A nanobody against a phage coil containing protein

How do you grip a site that offers exposed backbone, greasy side chains and charges side by side? Backbone needs hydrogen bonds in register, nonpolar surface needs a matching shape, and charges are costly to take out of water. That is the problem posed by our target, a coil containing protein from unclassified Caudoviricetes, shown here as what may be a single domain. All structures and outcomes that follow are computed, and none is measured.

Here is the target: MASNKELMDSIHAIDPSHSLKNPNGSAMNNADLAAELKRLKADAGEEQEPEAPTPPAEPEKQDGYRVAEGKALIVKPFGMLDSGAEIKAEWLPGGDEQLAKLIAKGYVTA

And here is the starting nanobody: QVQLQESGGGLVQPGGSLRLSCTASESISIFDAMGWYRQISGKERELVARIDLNTGATDYSDSVKGRFTITRDNTKNTVYLQMNSLKRGDTAVYYCNAEELWEGIILQIWGQGTQVTVSS

Here is the predicted structure of the unmutated complex.
């Protein structure tokens, strides 16, 4: 796991003016810094995804849904699905409708 | 969406005390339980203290019983962890957690963590 200093240095290498603060104004912790660095690399680097024709504009269907940052779900029989874990509607007792509610509540992202 | 903000961490000598606070951005009445977990460096996150927000029942890990007390203040949307008689083994990042039993599953929210360091 990279240290806070390493993450901050990496972020500032991409965006020297970065405040290193969350939108609510609190200082970013190690997990926040790692997530922010990943996001900035995706934005600024462009050497992300496969270049070549990428058909799925939003691959949120079967494998596109993930538990949101800072959240977890406990779903039988899987137990805990932590932040970033994949989740599929067929795993939920309420199926697609419950998944849509989870997205609306901020627990799942596409 | 609801967020949890921890505060009160810091550096303290063995035998000292700290009080951690966890404030929710909305009413904690929507949750069924809140609690504190900690992650000692190199180890998995472990339960420290938990309070059932419907009954008031509390639960503590054996390593902290008699030294730590979890309480709540619904009017401030805040849960507290009073930590007394701190030991070097209590050094960890402390995370606030809230959970809600919702439509057949359990929803959990985690705070970002606050460092507690017990050192002379």
């Amino acid at each position: 796991m990279a240290s806070n200093k390493e993450l901050m240095d990496s972020i500032h290498a991409i965006d020297p003016s970065h405040s290193l603060k969350n939108p609510n104004g609190s200082a970013m912790n190690n997990a926040d810094l790692a997530a922010e660095l990943k996001r900035l690399k995706a934005d600024a680097g462009e050497e992300q995804e496969p270049e070549a024709p990428t058909p799925p504009a939003e691959p949120e269907k079967q494998d596109g849904y993930r538990v949101a940052e800072g959240k977890a779900l406990i779903v039988k029989p899987f137990g805990m699905l932590d932040s970033g874990a994949e989740i599929k509607a067929e795993w939920l007792p309420g199926g697609d409708e419950q998944l849509a509610k989870l997205i609306a509540k901020g627990y799942v992202t596409a | 969406q609801v967020q949890l903000q921890e505060s009160g961490g810091g550096l303290v000598q063995p035998g000292g005390s700290l009080r951690l606070s966890c404030t929710a951005s909305e009413s904690i009445s929507i949750f069924d339980a809140m609690g504190w977990y900690r992650q000692i460096s190199g180890k998995e996150r472990e339960l420290v203290a938990r309070i059932d927000l419907n009954t008031g029942a509390t639960d503590y890990s054996d390593s902290v019983k008699g030294r730590f007390t979890i309480t709540r203040d619904n009017t401030k949307n805040t849960v507290y962890l009073q930590m007394n008689s701190l030991k070097r083994g209590d050094t960890a990042v402390y995370y606030c957690n809230a959970e809600e039993l919702w439509e057949g599953i359990i929803l959990q929210i985690w705070g970002q963590g606050t460092q507690v360091t017990v050192s002379s």

Numbering is sequential along each chain, not an antibody scheme. In the starting model, binder Ile106 and Gln108 of CDR3 and the framework's Trp110 pair, backbone to backbone, with target Ile74, Ala72 and Gly70, along the edge of a strand. Between them, binder Leu107 and Ile109 lean on target Tyr107. Earlier in CDR3, Trp102 and Glu103 meet a target helix, and Ile105 sits between that helix and the strand. Each round makes replacements in the running best, initially this design.

Round 1. The change is p.Ile105Phe + p.Ile109Leu, and the predicted verdict is strongly destabilizing for binding. Binder Ile105 rests against target Val75, Pro93 and Leu102; the larger phenylalanine gives up Pro93 and reaches Leu92 and Gln98. Binder Leu109 keeps target Lys71 but loses target Tyr107. Binder Glu100 gains a salt bridge to target Lys105, which does not compensate. Both replacements stay nonpolar, so I suspect shape.

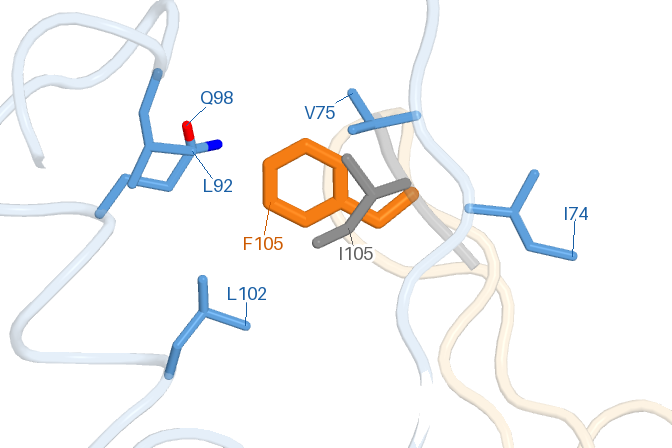
p.Ile105Phe near target Val75, Leu92, Gln98 and Leu102, the old binder laid onto the new pose, with old side chains gray, new ones orange and target residues blue. These views use one predicted model apiece and draw its polar contacts as dashes; some don't hold up in repeat predictions, and the text doesn't count them.

Round 2. Following p.Gly104Val + p.Ile106Asn, this binder is expected to bind much less tightly. Binder Gly104 only grazes target Pro93, while binder Ile106 both hydrogen-bonds to target Ile74 and covers its side chain. The variant has no reliable modelled placement, so we have no new contacts to read. Valine may restrict the loop, and asparagine is a polar neighbour for isoleucine.

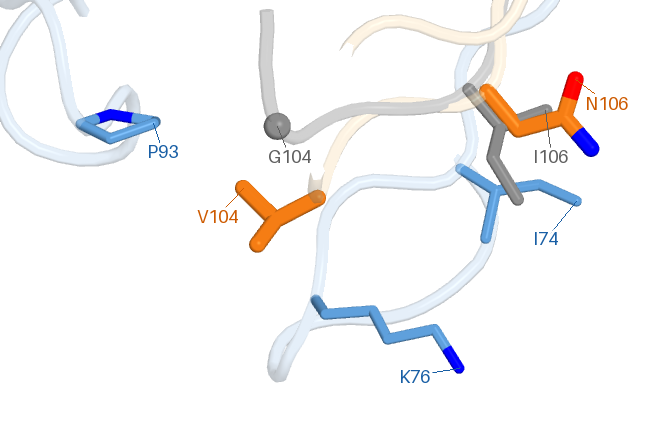
p.Gly104Val + p.Ile106Asn with target Ile74, Lys76 and Pro93.

Round 3. With p.Ile105Val + p.Ile106Asn, we have a likely poorer binder than the running best, by prediction. Binder Asn106 keeps the backbone bond and the contact with target Ile74, so asparagine can fit here. The shorter Val105 touches target Leu73 and Pro93 but leaves Val75 and Leu102, perhaps underfilling that hollow.

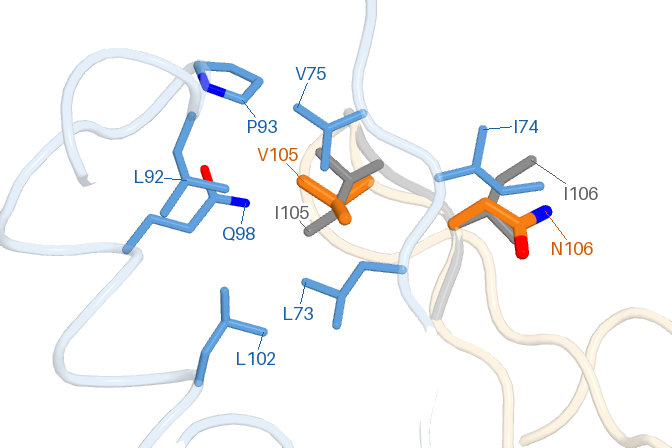
p.Ile105Val + p.Ile106Asn with target Leu73, Ile74, Val75, Pro93 and Leu102.

Round 4. The change is p.Ile105Arg + p.Leu107Ile, and the computed verdict is strongly destabilizing for binding. No convincing complex emerges. Arginine brings a charge to a binder position surrounded by nonpolar target side chains, a plausible cost, although moving the branch point of the side chain that faces target Tyr107 could matter too.

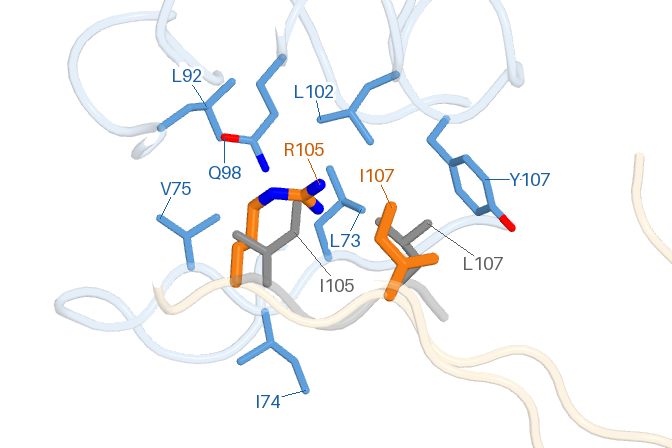
p.Ile105Arg + p.Leu107Ile with target Val75, Leu92, Leu102 and Tyr107.

Round 5. Following p.Ile105Met + p.Leu107Tyr, the binder is predicted to hold the target far less tightly. Again its placement is uncertain. No charge is introduced, but flexible methionine replaces a compact branched side chain, and a bulky ring replaces the leucine against target Tyr107. Either could spoil the fit.

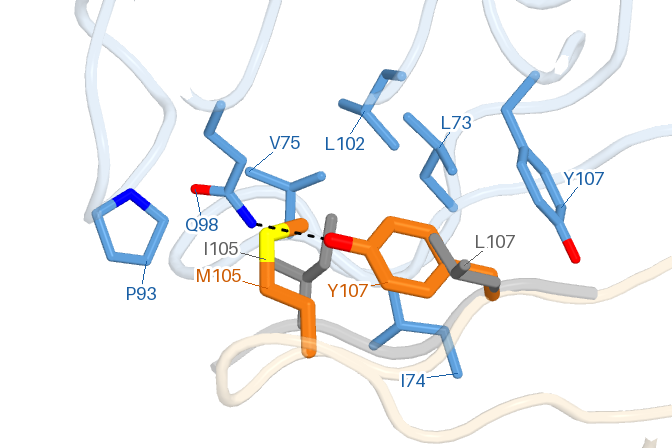
p.Ile105Met + p.Leu107Tyr with target Val75, Pro93, Leu102 and Tyr107.

Round 6. Putting p.Leu107Thr + p.Gln108Glu in the binder gives a predicted poorer binder than the running best. Binder Thr107 still meets target Tyr107 and adds Leu73, while Glu108 keeps glutamine's backbone bond and contact with target Ala72. The contacts do not explain the loss; my inference is that greater polarity suits this strand poorly.

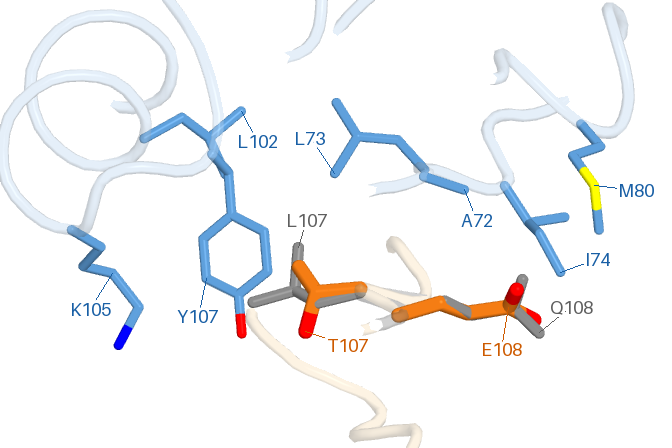
p.Leu107Thr + p.Gln108Glu with target Ala72, Leu73, Ile74 and Tyr107.

Round 7. The change is p.Leu107Tyr + p.Ile109Phe, and the predicted verdict is sharply destabilizing for binding. The original side chains share target Tyr107, and binder Ile109 also lies against target Lys71. With rings at both positions, the binder finds no dependable seat, possibly because they crowd the same face of the paired strands.

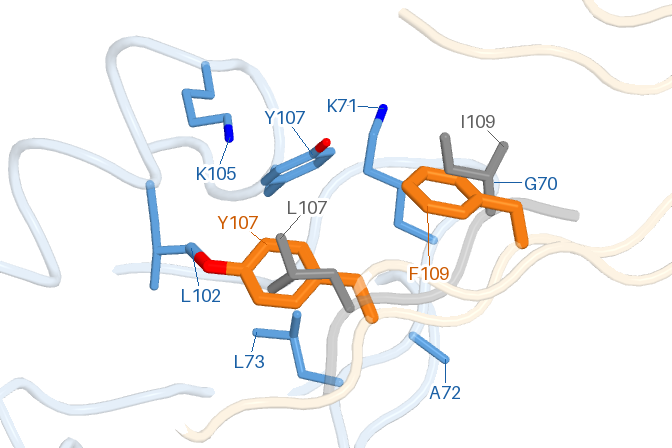
p.Leu107Tyr + p.Ile109Phe with target Lys71, Leu73 and Tyr107.

Round 8. Following p.Glu103Arg + p.Leu107Gly, we expect much weaker binding. Binder Glu103 has a salt bridge to target Lys101 and a backbone hydrogen bond to target Gln98. Arginine loses the bridge, keeps the bond and lies against target Pro93, which binder Ile105 now leaves. Binder Gly107 merely brushes target Tyr107, so lost packing may matter as much as reversed charge.

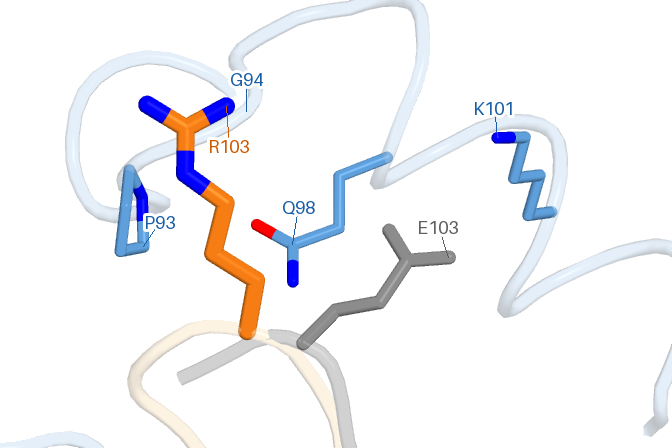
p.Glu103Arg with target Pro93, Gly94, Gln98 and Lys101.

Round 9. With p.Gly104Tyr + p.Gln108Glu, the prediction is a poorer binder than the running best. Binder Tyr104 makes fuller contact with target Pro93, and Glu108 holds target Ala72 as before, so the contacts offer no explanation. This glutamate also appears in round 6, which makes it a suspect, but losing glycine's flexibility is another possibility.

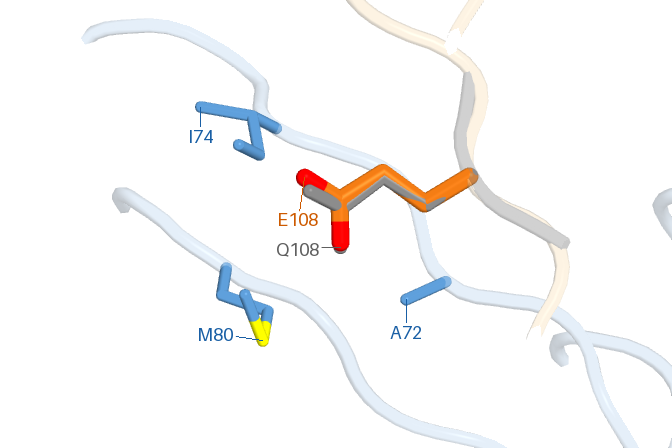
p.Gln108Glu with target Ala72, Ile74 and Met80.

Round 10. The change is p.Leu107Phe + p.Ile109Tyr, and the computed verdict is strongly destabilizing for binding. This swaps the rings of round 7, and again no trustworthy pose results. Wherever the hydroxyl goes, the surface around target Lys71 and Tyr107 seems unable to take this pair of aromatics.

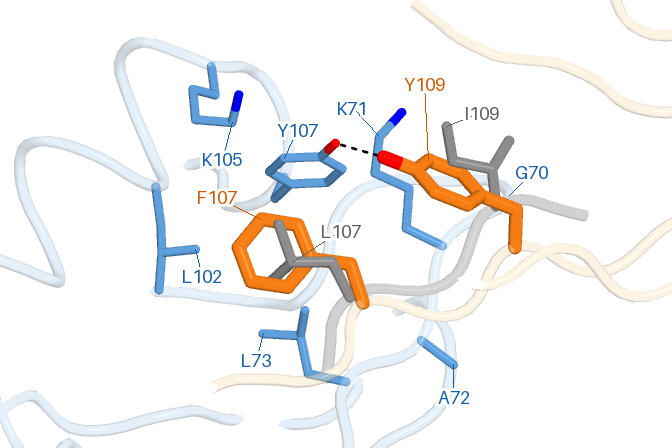
p.Leu107Phe + p.Ile109Tyr with target Lys71, Leu73 and Tyr107.

Round 11. Following p.Leu107Asp + p.Ile109Ala, this binder is expected to bind far less tightly. Here the same positions shrink, and the placement is still unreliable. Aspartate offers charge where leucine covers target Tyr107, and alanine probably cannot span target Lys71 and Tyr107 as isoleucine does.

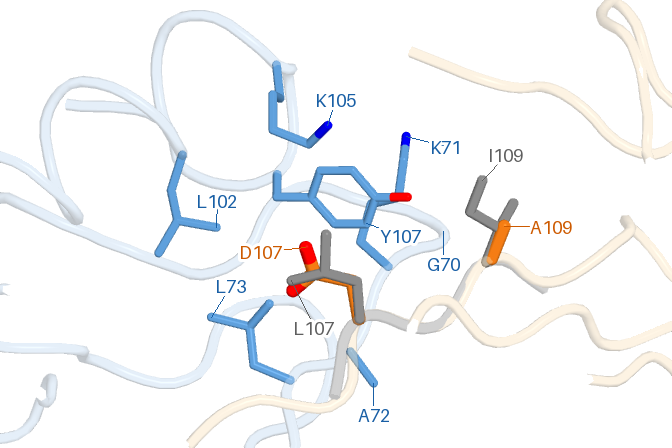
p.Leu107Asp + p.Ile109Ala, the variant laid onto the earlier pose, with target Lys71, Leu73 and Tyr107.

Round 12. With p.Thr55Tyr + p.Glu100Lys, predicted binding is about on par with the running best, which stays unchanged. Binder position 55, in CDR2, makes no lasting target contact either way. Binder Glu100 only skims target Lys105, and lysine has no steady partner, so little seems at stake. Elsewhere, the binder's framework Arg45 forms a salt bridge with target Asp82, without evident benefit.

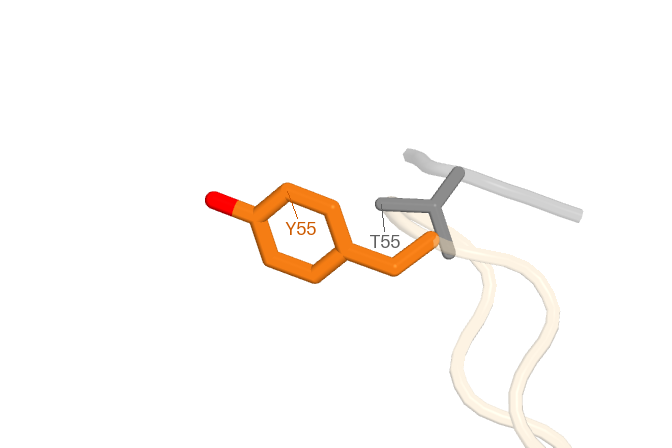
p.Thr55Tyr, with no target residue close enough to be drawn.

Round 13. The change is p.Trp102Lys + p.Glu103Thr, and the predicted verdict is heavily destabilizing for binding. Binder Trp102 spreads across Gln98, Lys101, Leu102 and Lys105 of the target helix. Lysine surrenders that packing and puts a positive charge near target Lys105, while binder Thr103 loses the salt bridge and the backbone bond. Together they probably loosen the hold on the helix.

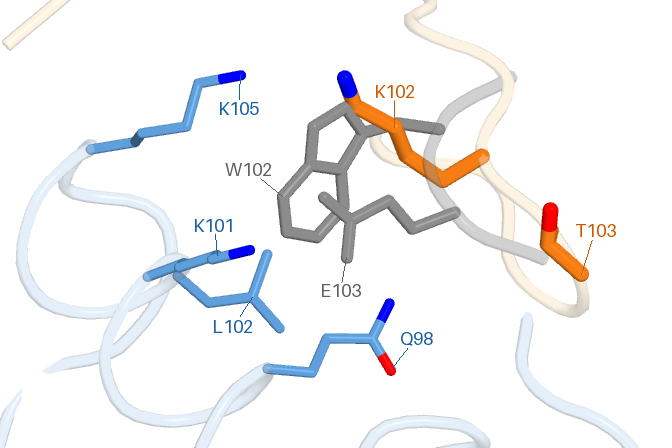
p.Trp102Lys + p.Glu103Thr with target Gln98, Lys101, Leu102 and Lys105.

Round 14. Following p.Glu100Leu + p.Leu107Phe, binding is expected to be much weaker. The model cannot settle on a complex. Since binder position 100 accepts a charge reversal in round 12, suspicion falls on the ring facing target Tyr107, though this pair cannot prove it.

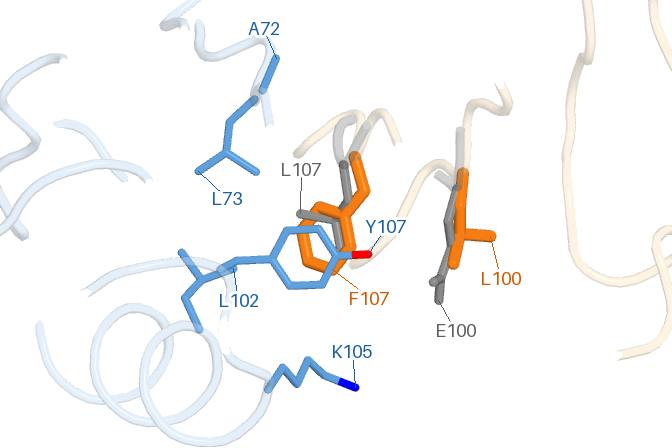
p.Glu100Leu + p.Leu107Phe with target Leu73, Leu102, Lys105 and Tyr107.

Round 15. Putting p.Glu100Ser + p.Ile105Leu in the binder yields a predicted poorer binder than the running best. Binder Ser100 has no stable target contact. Binder Leu105 keeps all of isoleucine's partners and adds target Leu92 and Gln98. The contacts do not account for the decline, and they warn us that touching more need not mean fitting better.

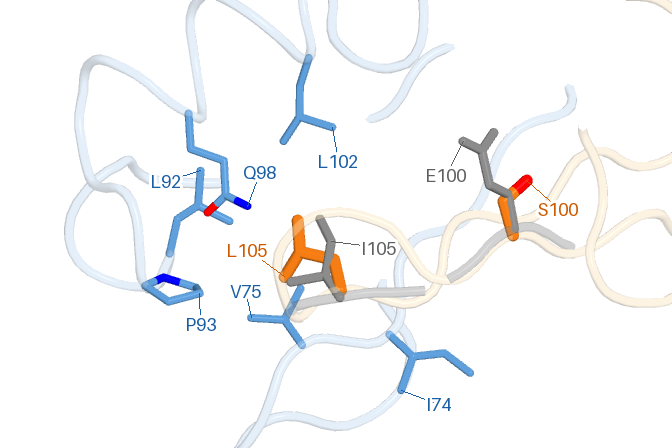
p.Glu100Ser + p.Ile105Leu, the old binder laid onto the new pose, with target Val75, Leu92, Pro93, Gln98 and Leu102.

Round 16. The change is p.Ile105Pro + p.Ile106Leu, and the computed verdict is strongly destabilizing for binding. Binder Leu106 preserves the backbone bond and packing with target Ile74. Binder Pro105 meets target Pro93 and Gln98 but abandons Val75 and Leu102. Proline may both underfill the hollow and constrain the backbone just before the strands pair.

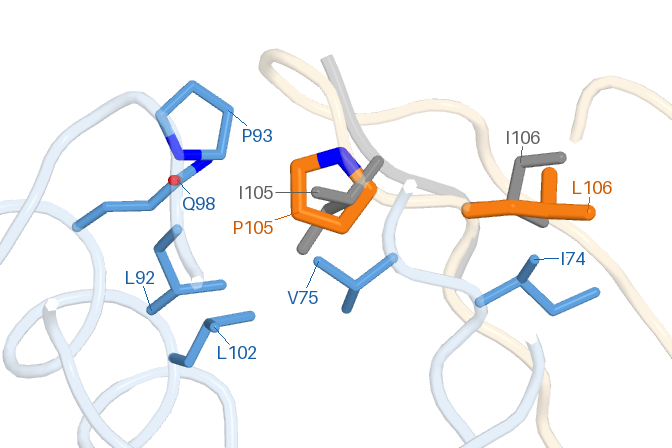
p.Ile105Pro + p.Ile106Leu with target Ile74, Val75, Pro93, Gln98 and Leu102.

Round 17. Following p.Glu103Asp + p.Gln108Phe, this binder is predicted to bind more tightly, and it becomes the running best. Binder Asp103 loses the salt bridge to target Lys101 but keeps its backbone bond to Gln98, adding further hydrogen bonding and packing there. Binder Phe108 keeps its hold on target Ala72 and extends over Ile74 and Met80, a nonpolar patch that plausibly suits it better than glutamine. In the framework, binder Trp110 gains target Lys71 and Met80, and Arg45 pairs with target Asp82. We cannot divide the credit between the replacements.

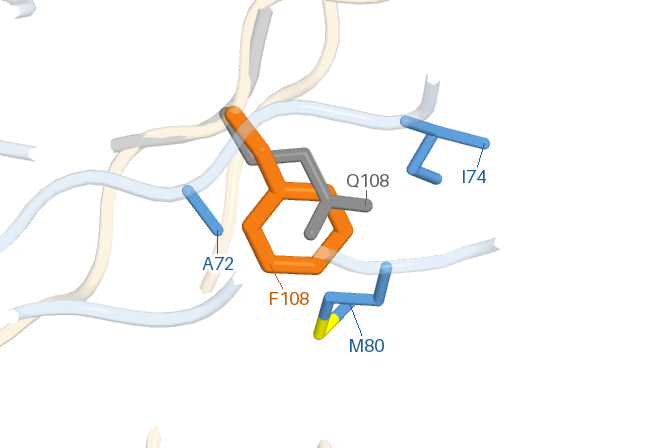
p.Gln108Phe with target Ala72, Ile74 and Met80.

Round 18. With p.Asp103Tyr + p.Phe108Val, we have a predicted better binder than the running best, and both replacements are kept. Binder Tyr103 retains only the backbone bond to target Gln98, so an acid is apparently unnecessary. Binder Val108 lets go of target Met80 but keeps Ala72 and Ile74, and binder Ile105 gains target Leu92. The contacts alone hardly explain the gain; valine's preference for strand conformations may help.

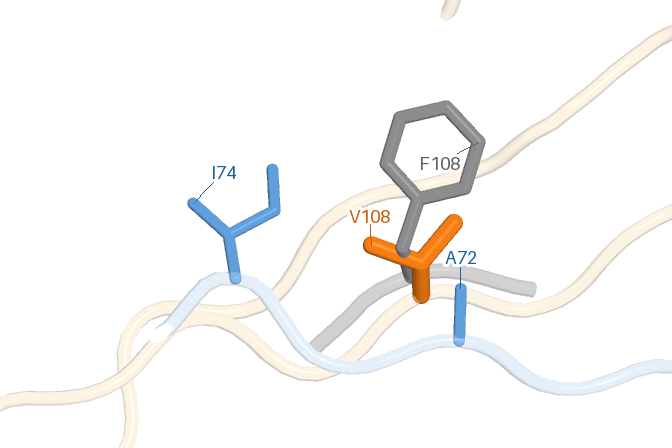
p.Phe108Val, the old binder laid onto the new pose, with target Ala72 and Ile74.

The design from round 18 is the best overall, with a confidently modelled interface and better predicted binding than the start, from which it differs by p.Glu103Tyr + p.Gln108Val.

Its sequence is: QVQLQESGGGLVQPGGSLRLSCTASESISIFDAMGWYRQISGKERELVARIDLNTGATDYSDSVKGRFTITRDNTKNTVYLQMNSLKRGDTAVYYCNAEELWYGIILVIWGQGTQVTVSS

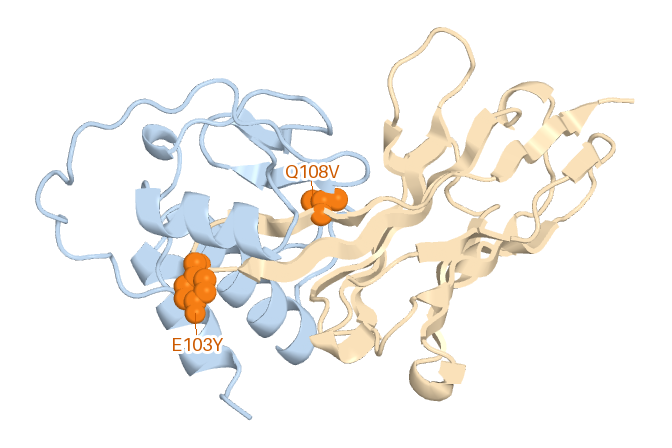
The whole final complex, target pale blue and binder pale orange, with side chains that differ from the start as orange spheres.

So what does this target want? The predictions favor a binder strand whose positions 106, 108 and 110 pair with the backbone of target Ile74, Ala72 and Gly70. At binder 108 they favor a nonpolar side chain, valine or phenylalanine, over target Ala72 and Ile74. They favor keeping binder Ile105 in the hollow of target Val75, Leu92, Pro93 and Leu102, binder Ile106 on target Ile74, and binder Leu107 and Ile109 against target Tyr107. The target helix appears to want the broad ring of binder Trp102 and a backbone bond from position 103, which need not be charged. The framework's Trp110 and Arg45 complete the interface near target Met80 and Asp82.

The predictions argue against rings or very small side chains at binder 107 and 109, lysine at 102, glutamate at 108, and giving up Gly104 or Ile105. Nor do they reward chasing salt bridges to the target's lysines. Since every replacement comes with a partner, these preferences remain inferences, but they point to backbone pairing supported by nonpolar side chains of closely matched shape.